Mutating a minibinder against an archaeal HTH marR-type domain-containing protein

The target was an HTH marR-type domain-containing protein from Archaea.

Target sequence: MGESLQEFFVNVKSAKILVNLSNPSTDNYASEISSNVGCTYSHTVRILHKFDDRGLVETNKEGRKKMIELTEDGRDIAQDLGDLIHSLQQAEN

Starting binder sequence: MIDEIIRILKENPELGRLAKRMLMHPDEENPADDILLEEMARILMIRRGLDPNDPKLVADTAVEIASVMYSKKEEILAAAGLEGLPDQ

Predicted starting complex, target first:
């Protein structure tokens, strides 16, 4: 825990992925998430698996594709992360 | 899909080496992993009669290949003959 608060709480890719999942206007497939946040396919898949292991997301099969949805715990964290990111942006301006 | 992935890796030794590196270094973001995954996706799509120039379908297929490869890592390494390859 000698990292900056941003590094500890806001790993850029994992935080972006979780916040992106909370946006109702986005398609929540791994390939779309990868494109939206600028993260490689392989790394996006690994991050989503880690979220799944921790109970932050669920995968639901929609035809041939797997749709990723936030759990209640995941949504709570995504909300708090989004609020934090917004506050940081406001402080910079 | 796993059987198709194994076939592609056995038929293309350079892809097999890259696949082993991807599987053995799962916590490292590496752009070479996506180059591998996209190439495998195009091969798979061609064999299934799909348009390999459809960028959304390539992306969707690449993600699915990655998911299968991580989920079935040991089976893929064994069946594609990758266990004995150096990972250096």
């Amino acid at each position: 825990m000698g990292e900056s608060l941003q590094e500890f709480f806001v790993n850029v890719k994992s935080a972006k992925i979780l916040v992106n999942l909370s946006n109702p206007s986005t398609d929540n497939y791994a390939s779309e998430i990868s494109s939206n946040v600028g993260c490689t396919y392989s790394h996006t898949v690994r991050i989503l698996h880690k979220f799944d292991d921790r109970g932050l997301v669920e995968t639901n099969k929609e035809g041939r594709k797997k749709m990723i949805e936030l759990t209640e715990d995941g949504r709570d964290i995504a909300q708090d992360l989004g609020d934090l990111i917004h506050s940081l942006q406001q402080a910079e301006n | 899909m796993i059987d198709e992935i194994i076939r592609i890796l056995k038929e293309n030794p350079e892809l097999g080496r890259l696949a082993k590196r991807m599987l053995m270094h799962p916590d490292e973001e590496n752009p070479a992993d996506d180059i591998l995954l996209e190439e495998m996706a195009r091969i798979l799509m061609i064999r299934r009669g799909l348009d390999p120039n459809d960028p959304k379908l390539v992306a969707d297929t690449a993600v699915e290949i990655a998911s299968v490869m991580y989920s079935k890592k040991e089976e893929i390494l064994a069946a594609a003959g990758l266990e004995g390859l150096p990972d250096q």

All structures and binding changes here were computed rather than measured, and reflect how a structure prediction model judged each variant's interface.

Candidate 1. The flag on E29Y was a predicted loss of affinity. In the starting design, E29 sat in a binder loop, where it formed a salt bridge with target K13, hydrogen-bonded to the backbone of target T40 and lay against target C39, T40 and H43. With tyrosine there, the model could not place the binder reliably. A rigid aromatic ring was probably a poor substitute for a slim, flexible side chain that could reach a backbone partner. The starting sequence remained the working design.

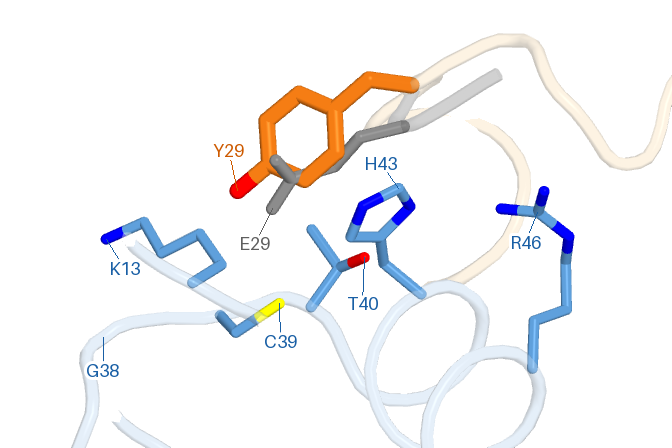
E29Y beside target K13, C39, T40 and H43, with the old side chain gray, the new one orange and the target's residues blue. Throughout, dashed lines are the polar contacts of just the one model drawn; only those that persist from model to model count as bonds in the text.

Candidate 2. Carrying A59E and A66S, both in helix 4, the binder was expected to attach about as firmly as before. E59 kept the alanine's contact with target Y41 and also reached target S31, while S66, still small, rested on target V45. Elsewhere, binder D34 gained a hydrogen bond to target S42 and binder L37 met target Y41, but binder D33 let go of that serine and binder P26 lost its backbone hydrogen bond to target R46. These shifts may have cancelled out, and neither mutation was kept.

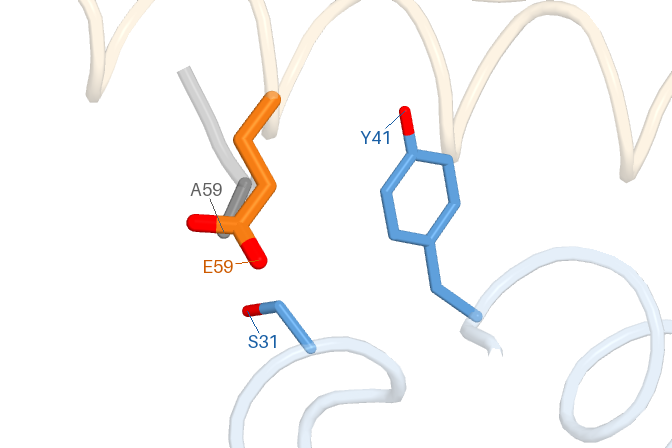
A59E with target S31 and Y41.

Candidate 3. P26R and K56I, applied together, yielded a far looser predicted binder, with no dependable docked arrangement. Loop residue P26 had leaned on target R46, so an arginine there may have set two positive charges against each other while making the loop floppier. In helix 4, isoleucine removed K56's salt bridge to target E32, though also its unfavorable closeness to target K65. The blame could not be divided, and both were dropped.

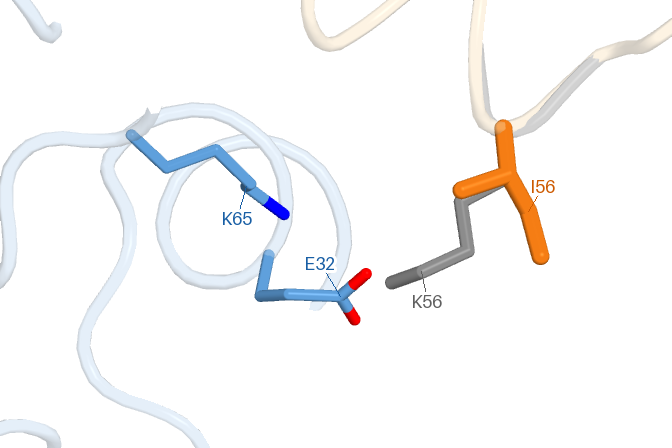
K56I near target E32 and K65, with the variant laid onto the earlier design's pose.

Candidate 4. The flag on E14K and P86D was little or no change in predicted affinity. Binder position 14, in helix 2, and position 86, in a loop near the C-terminus, had no lasting contact with the target before or after. That likely explained why even a charge reversal passed unnoticed. The working design stayed as it was.

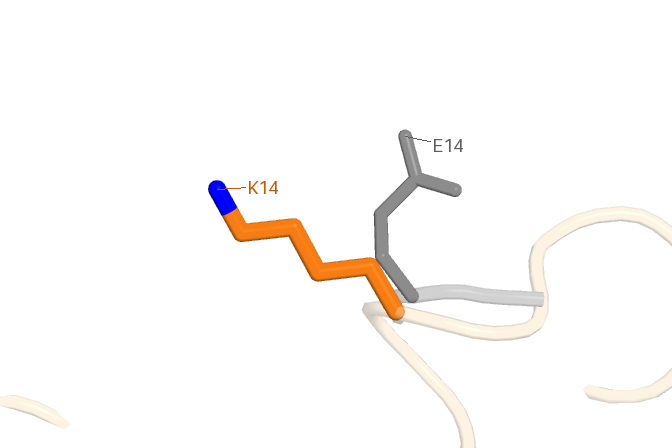
E14K, with no target residue close enough to be drawn.

Candidate 5. With V63F, the binder was predicted to hold the target less firmly. V63 on helix 4 had nestled against target A30, S31 and Y41, and the phenylalanine variant gave no trustworthy complex. Both side chains are hydrophobic, so the likely trouble was size: a spot that suited valine seemed to have no room for a ring. Valine stayed.

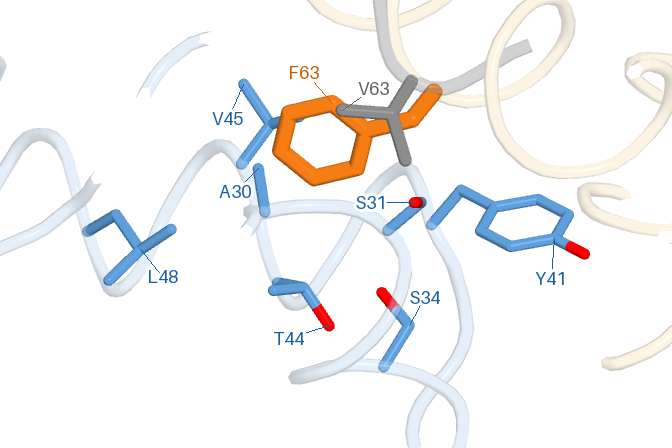
V63F among target A30, S31, Y41 and V45.

Candidate 6. A59G, applied to this binder, yielded a tighter predicted binder of the target. The alanine in helix 4 had packed against target Y41, whereas glycine only grazed target S31 and Y41, and binder P26 lost its backbone hydrogen bond to target R46. The contacts did not explain the gain, and simple crowding was doubtful because the larger glutamate had been tolerated in candidate 2. A59G entered the working design.

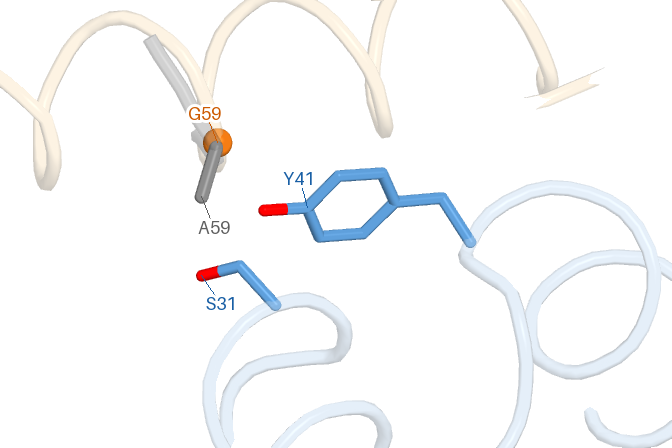
A59G next to target S31 and Y41.

Candidate 7. The flag on A66R was a large predicted drop in affinity. A66 had put its methyl group from helix 4 against target V45, and with arginine the model found no convincing way to dock the binder. Since serine had been accepted here in candidate 2, the position appeared to need something small. A long cation may have collided with the target helix and been repelled by nearby target R46. The mutation was discarded.

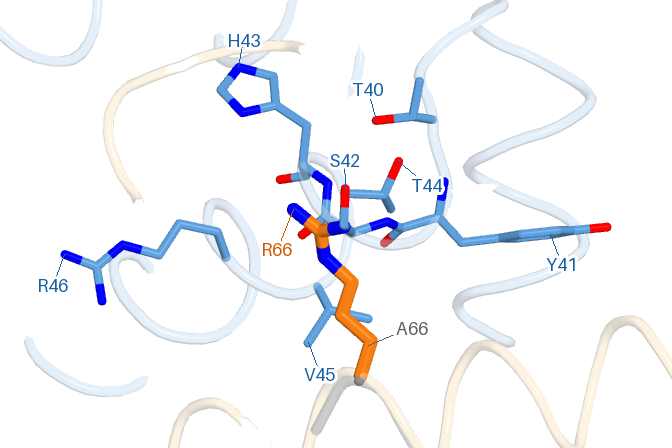
A66R near target Y41, S42, V45 and R46, with the variant laid onto the earlier design's pose.

Candidate 8. Carrying E29Q and E64D, the binder was expected to attach much less firmly, and its placement became uncertain. Glutamine kept the shape of binder E29 but lacked the charge for a salt bridge with target K13. E64, in helix 4, had only brushed target R64, and aspartate shortened its reach. Either change, or only their combination, could have been responsible, and neither was carried forward.

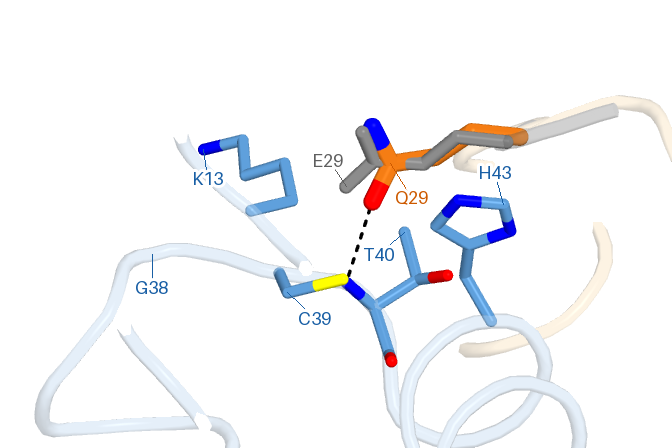
E29Q with target K13, C39, T40 and H43.

Candidate 9. D34V and V63F together yielded a much looser binder in the prediction, again without a reliable complex. D34, in helix 3, had lain against target T40 and Y41 and hydrogen-bonded to the backbone of target Y41 and S42. Valine's side chain cannot make such bonds. Phenylalanine, already unfavorable alone in candidate 5, replaced a valine that by now also touched target V45. Both plausibly contributed, and the pair was rejected.

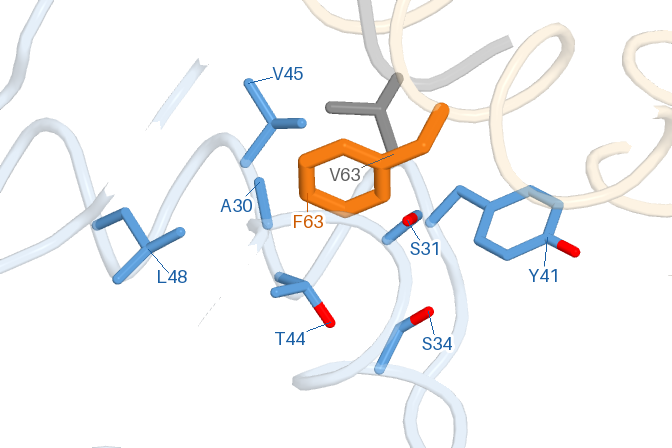
V63F surrounded by target A30, S31, Y41 and V45.

Candidate 10. The flag on P26G and D34R was a steep fall in predicted affinity, with no well-defined binding position. Glycine removed the proline ring that had rested on target R46 and probably loosened the binder loop. Arginine replaced the aspartate bonded to the backbone of target Y41 and S42. Backbone NH groups near the start of a helix welcome a carboxylate, so a bulky cation looked ill suited, although its effect was not isolated. Neither mutation stayed.

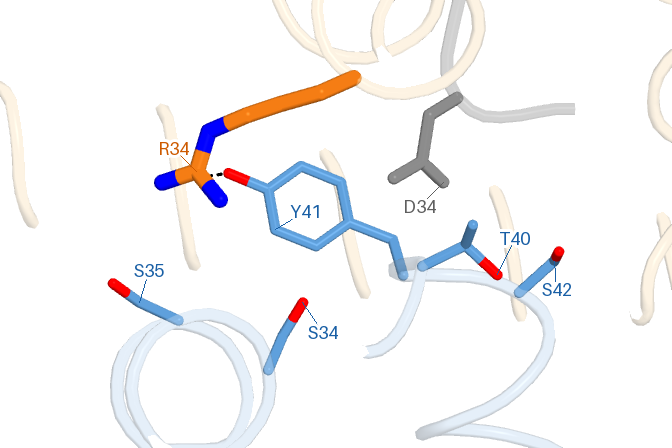
D34R beside target T40, Y41 and S42.

Candidate 11. With V63T and E74D, both in helix 4, the binder was modelled to attach with roughly equal firmness. Threonine is branched like valine and close to it in size, and it kept the contacts with target A30, S31, Y41 and V45. Position 74 had no steady partner on the target with either acid. Binder D60 no longer sat close to the like-charged target E32, to no evident benefit. The working design was unchanged.

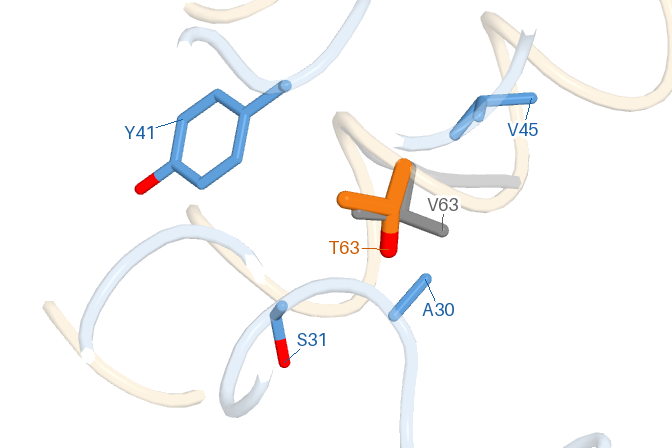
V63T against target A30, S31, Y41 and V45.

Candidate 12. P26E and E64L, applied to the working design, yielded a looser predicted binder. E26 still lay against target R46 and regained the backbone hydrogen bond to it, but formed no salt bridge. L64 skimmed target R64 much as the glutamate had, and binder V63 slipped off target V45. Losing the proline's stiffness or an acid near the arginine could have mattered, but the contacts gave no clear answer. Both mutations were set aside.

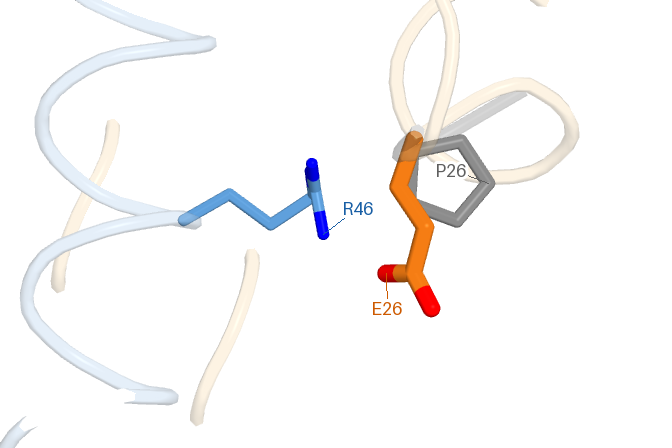
P26E alongside target R46.

Candidate 13. The flag on V63T and S67D was a predicted gain in affinity. T63 again preserved valine's packing. One turn along helix 4, S67 had scarcely reached target V45, whereas D67 hydrogen-bonded to target H49 and formed a salt bridge with target K66. Binder D60 stopped packing against target K65. Because V63T had appeared neutral on the same background in candidate 11, the aspartate was the likelier source of the gain. Both joined A59G in the working design.

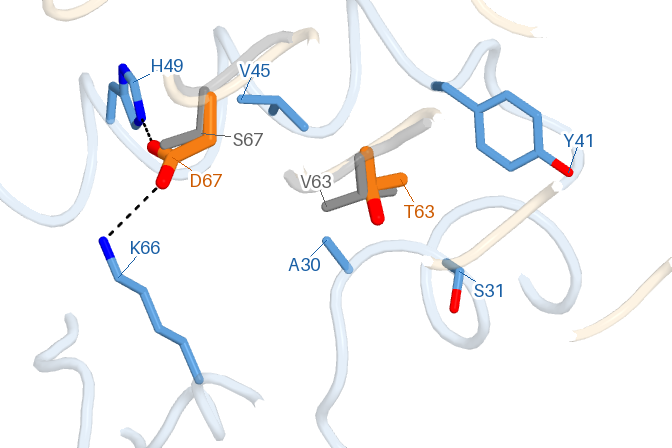
V63T and S67D with target A30, S31, Y41, V45, H49 and K66.

Candidate 14. Carrying E29Q and D60L, the binder was expected to hold on about as well as the working design. Q29 lost the salt bridge to target K13 but kept the hydrogen bond to the target T40 backbone and packed against target C39, T40 and H43. The charge was thus dispensable in this setting, despite candidate 8. In helix 4, D60 had bonded to target S31 and paired with target K65, at the price of lying near the acidic target E32. Leucine traded all that for packing on target Y29 and R64. Binder T61 also gained a hydrogen bond to that arginine, and binder K56 was no longer close to target K65. A gain may have masked a loss, and neither mutation was adopted.

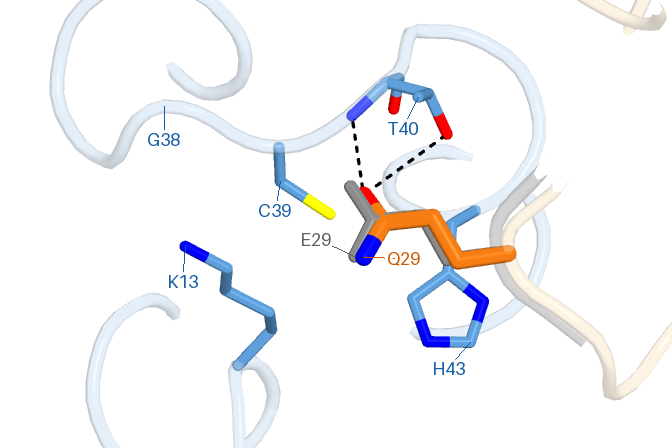
E29Q near target K13, C39, T40 and H43.

Candidate 15. P26A and E29P, both in the same binder loop, yielded a far looser predicted binder. A26 still touched target R46. P29, however, retained only the contact with target H43, giving up the salt bridge to target K13 and both the packing and the backbone hydrogen bond at target T40. As glutamine had kept that hydrogen bond, its loss was a reasonable suspect, though moving a proline could also have reshaped the loop. The pair was dropped.

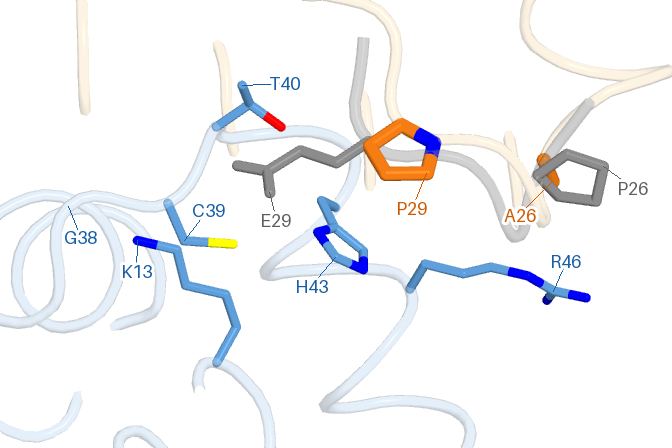
E29P and P26A with target K13, T40, H43 and R46.

Candidate 16. The flag on L57D and D60M, both in helix 4, was higher predicted affinity. L57 had made no consistent contact, while D57 formed a salt bridge with target R64. M60 gave up the aspartate's polar links and its closeness to target E32, and packed against target Y29, R64 and K65. Flexible methionine probably suited the aromatic ring and the long aliphatic stems of those basic residues. Binder T61 hydrogen-bonded to target R64, and binder K56 lost its salt bridge to target E32. Neither mutation was tested alone, so they shared the credit, and both were kept.

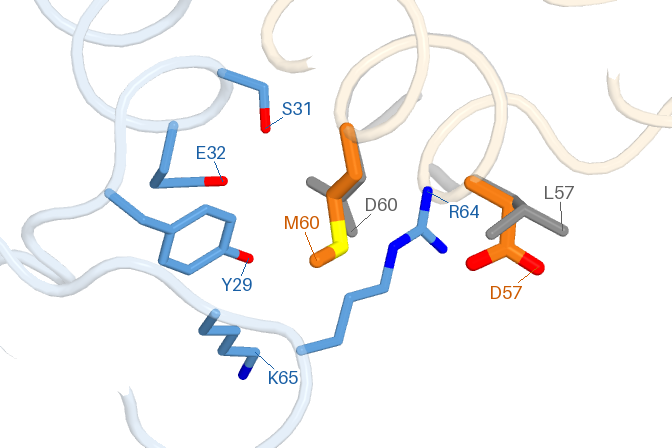
D60M and L57D among target Y29, S31, E32, R64 and K65.

Candidate 16 was the best design overall, carrying L57D, A59G, D60M, V63T and S67D. Its interface was modelled with confidence, and its predicted binding was far better than that of the starting design.

Final binder sequence: MIDEIIRILKENPELGRLAKRMLMHPDEENPADDILLEEMARILMIRRGLDPNDPKDVGMTATEIADVMYSKKEEILAAAGLEGLPDQ

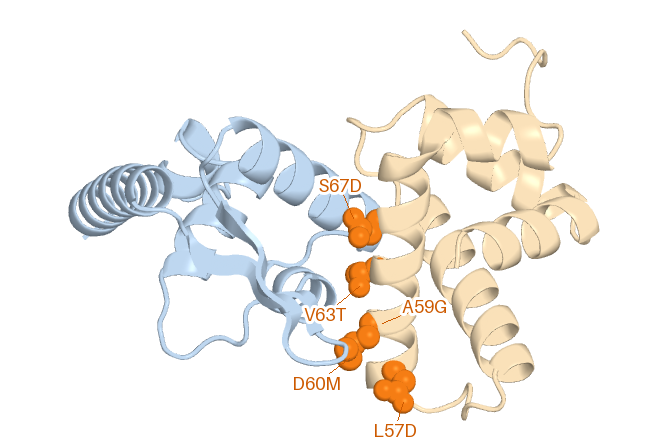
The whole final complex, with the target pale blue, the binder pale orange and the side chains that differ from the start shown as orange spheres.

For this target, the predictions favored small side chains where binder helix 4 crossed the patch around target Y41 and V45: glycine at 59, valine or threonine at 63, and alanine or serine at 66. Around that patch they favored acids facing basic residues, with binder D57 and E64 at target R64, D67 at target K66 and H49, and D27 at target R46 and K50. Binder position 60 suited a flexible hydrophobic residue, with methionine accompanying D57 in the best design.

The predictions also favored keeping the hydrogen bonds to the backbone of target T40, Y41 and S42, made by binder D34 and by glutamate at binder position 29, where glutamine served in only one of its pairings. Binder P26 was best left alone, although it and D34 were only ever changed alongside other residues. The things to avoid were bulk at binder positions 63 and 66, tyrosine or proline at 29, and probably new positive charges facing this already basic surface.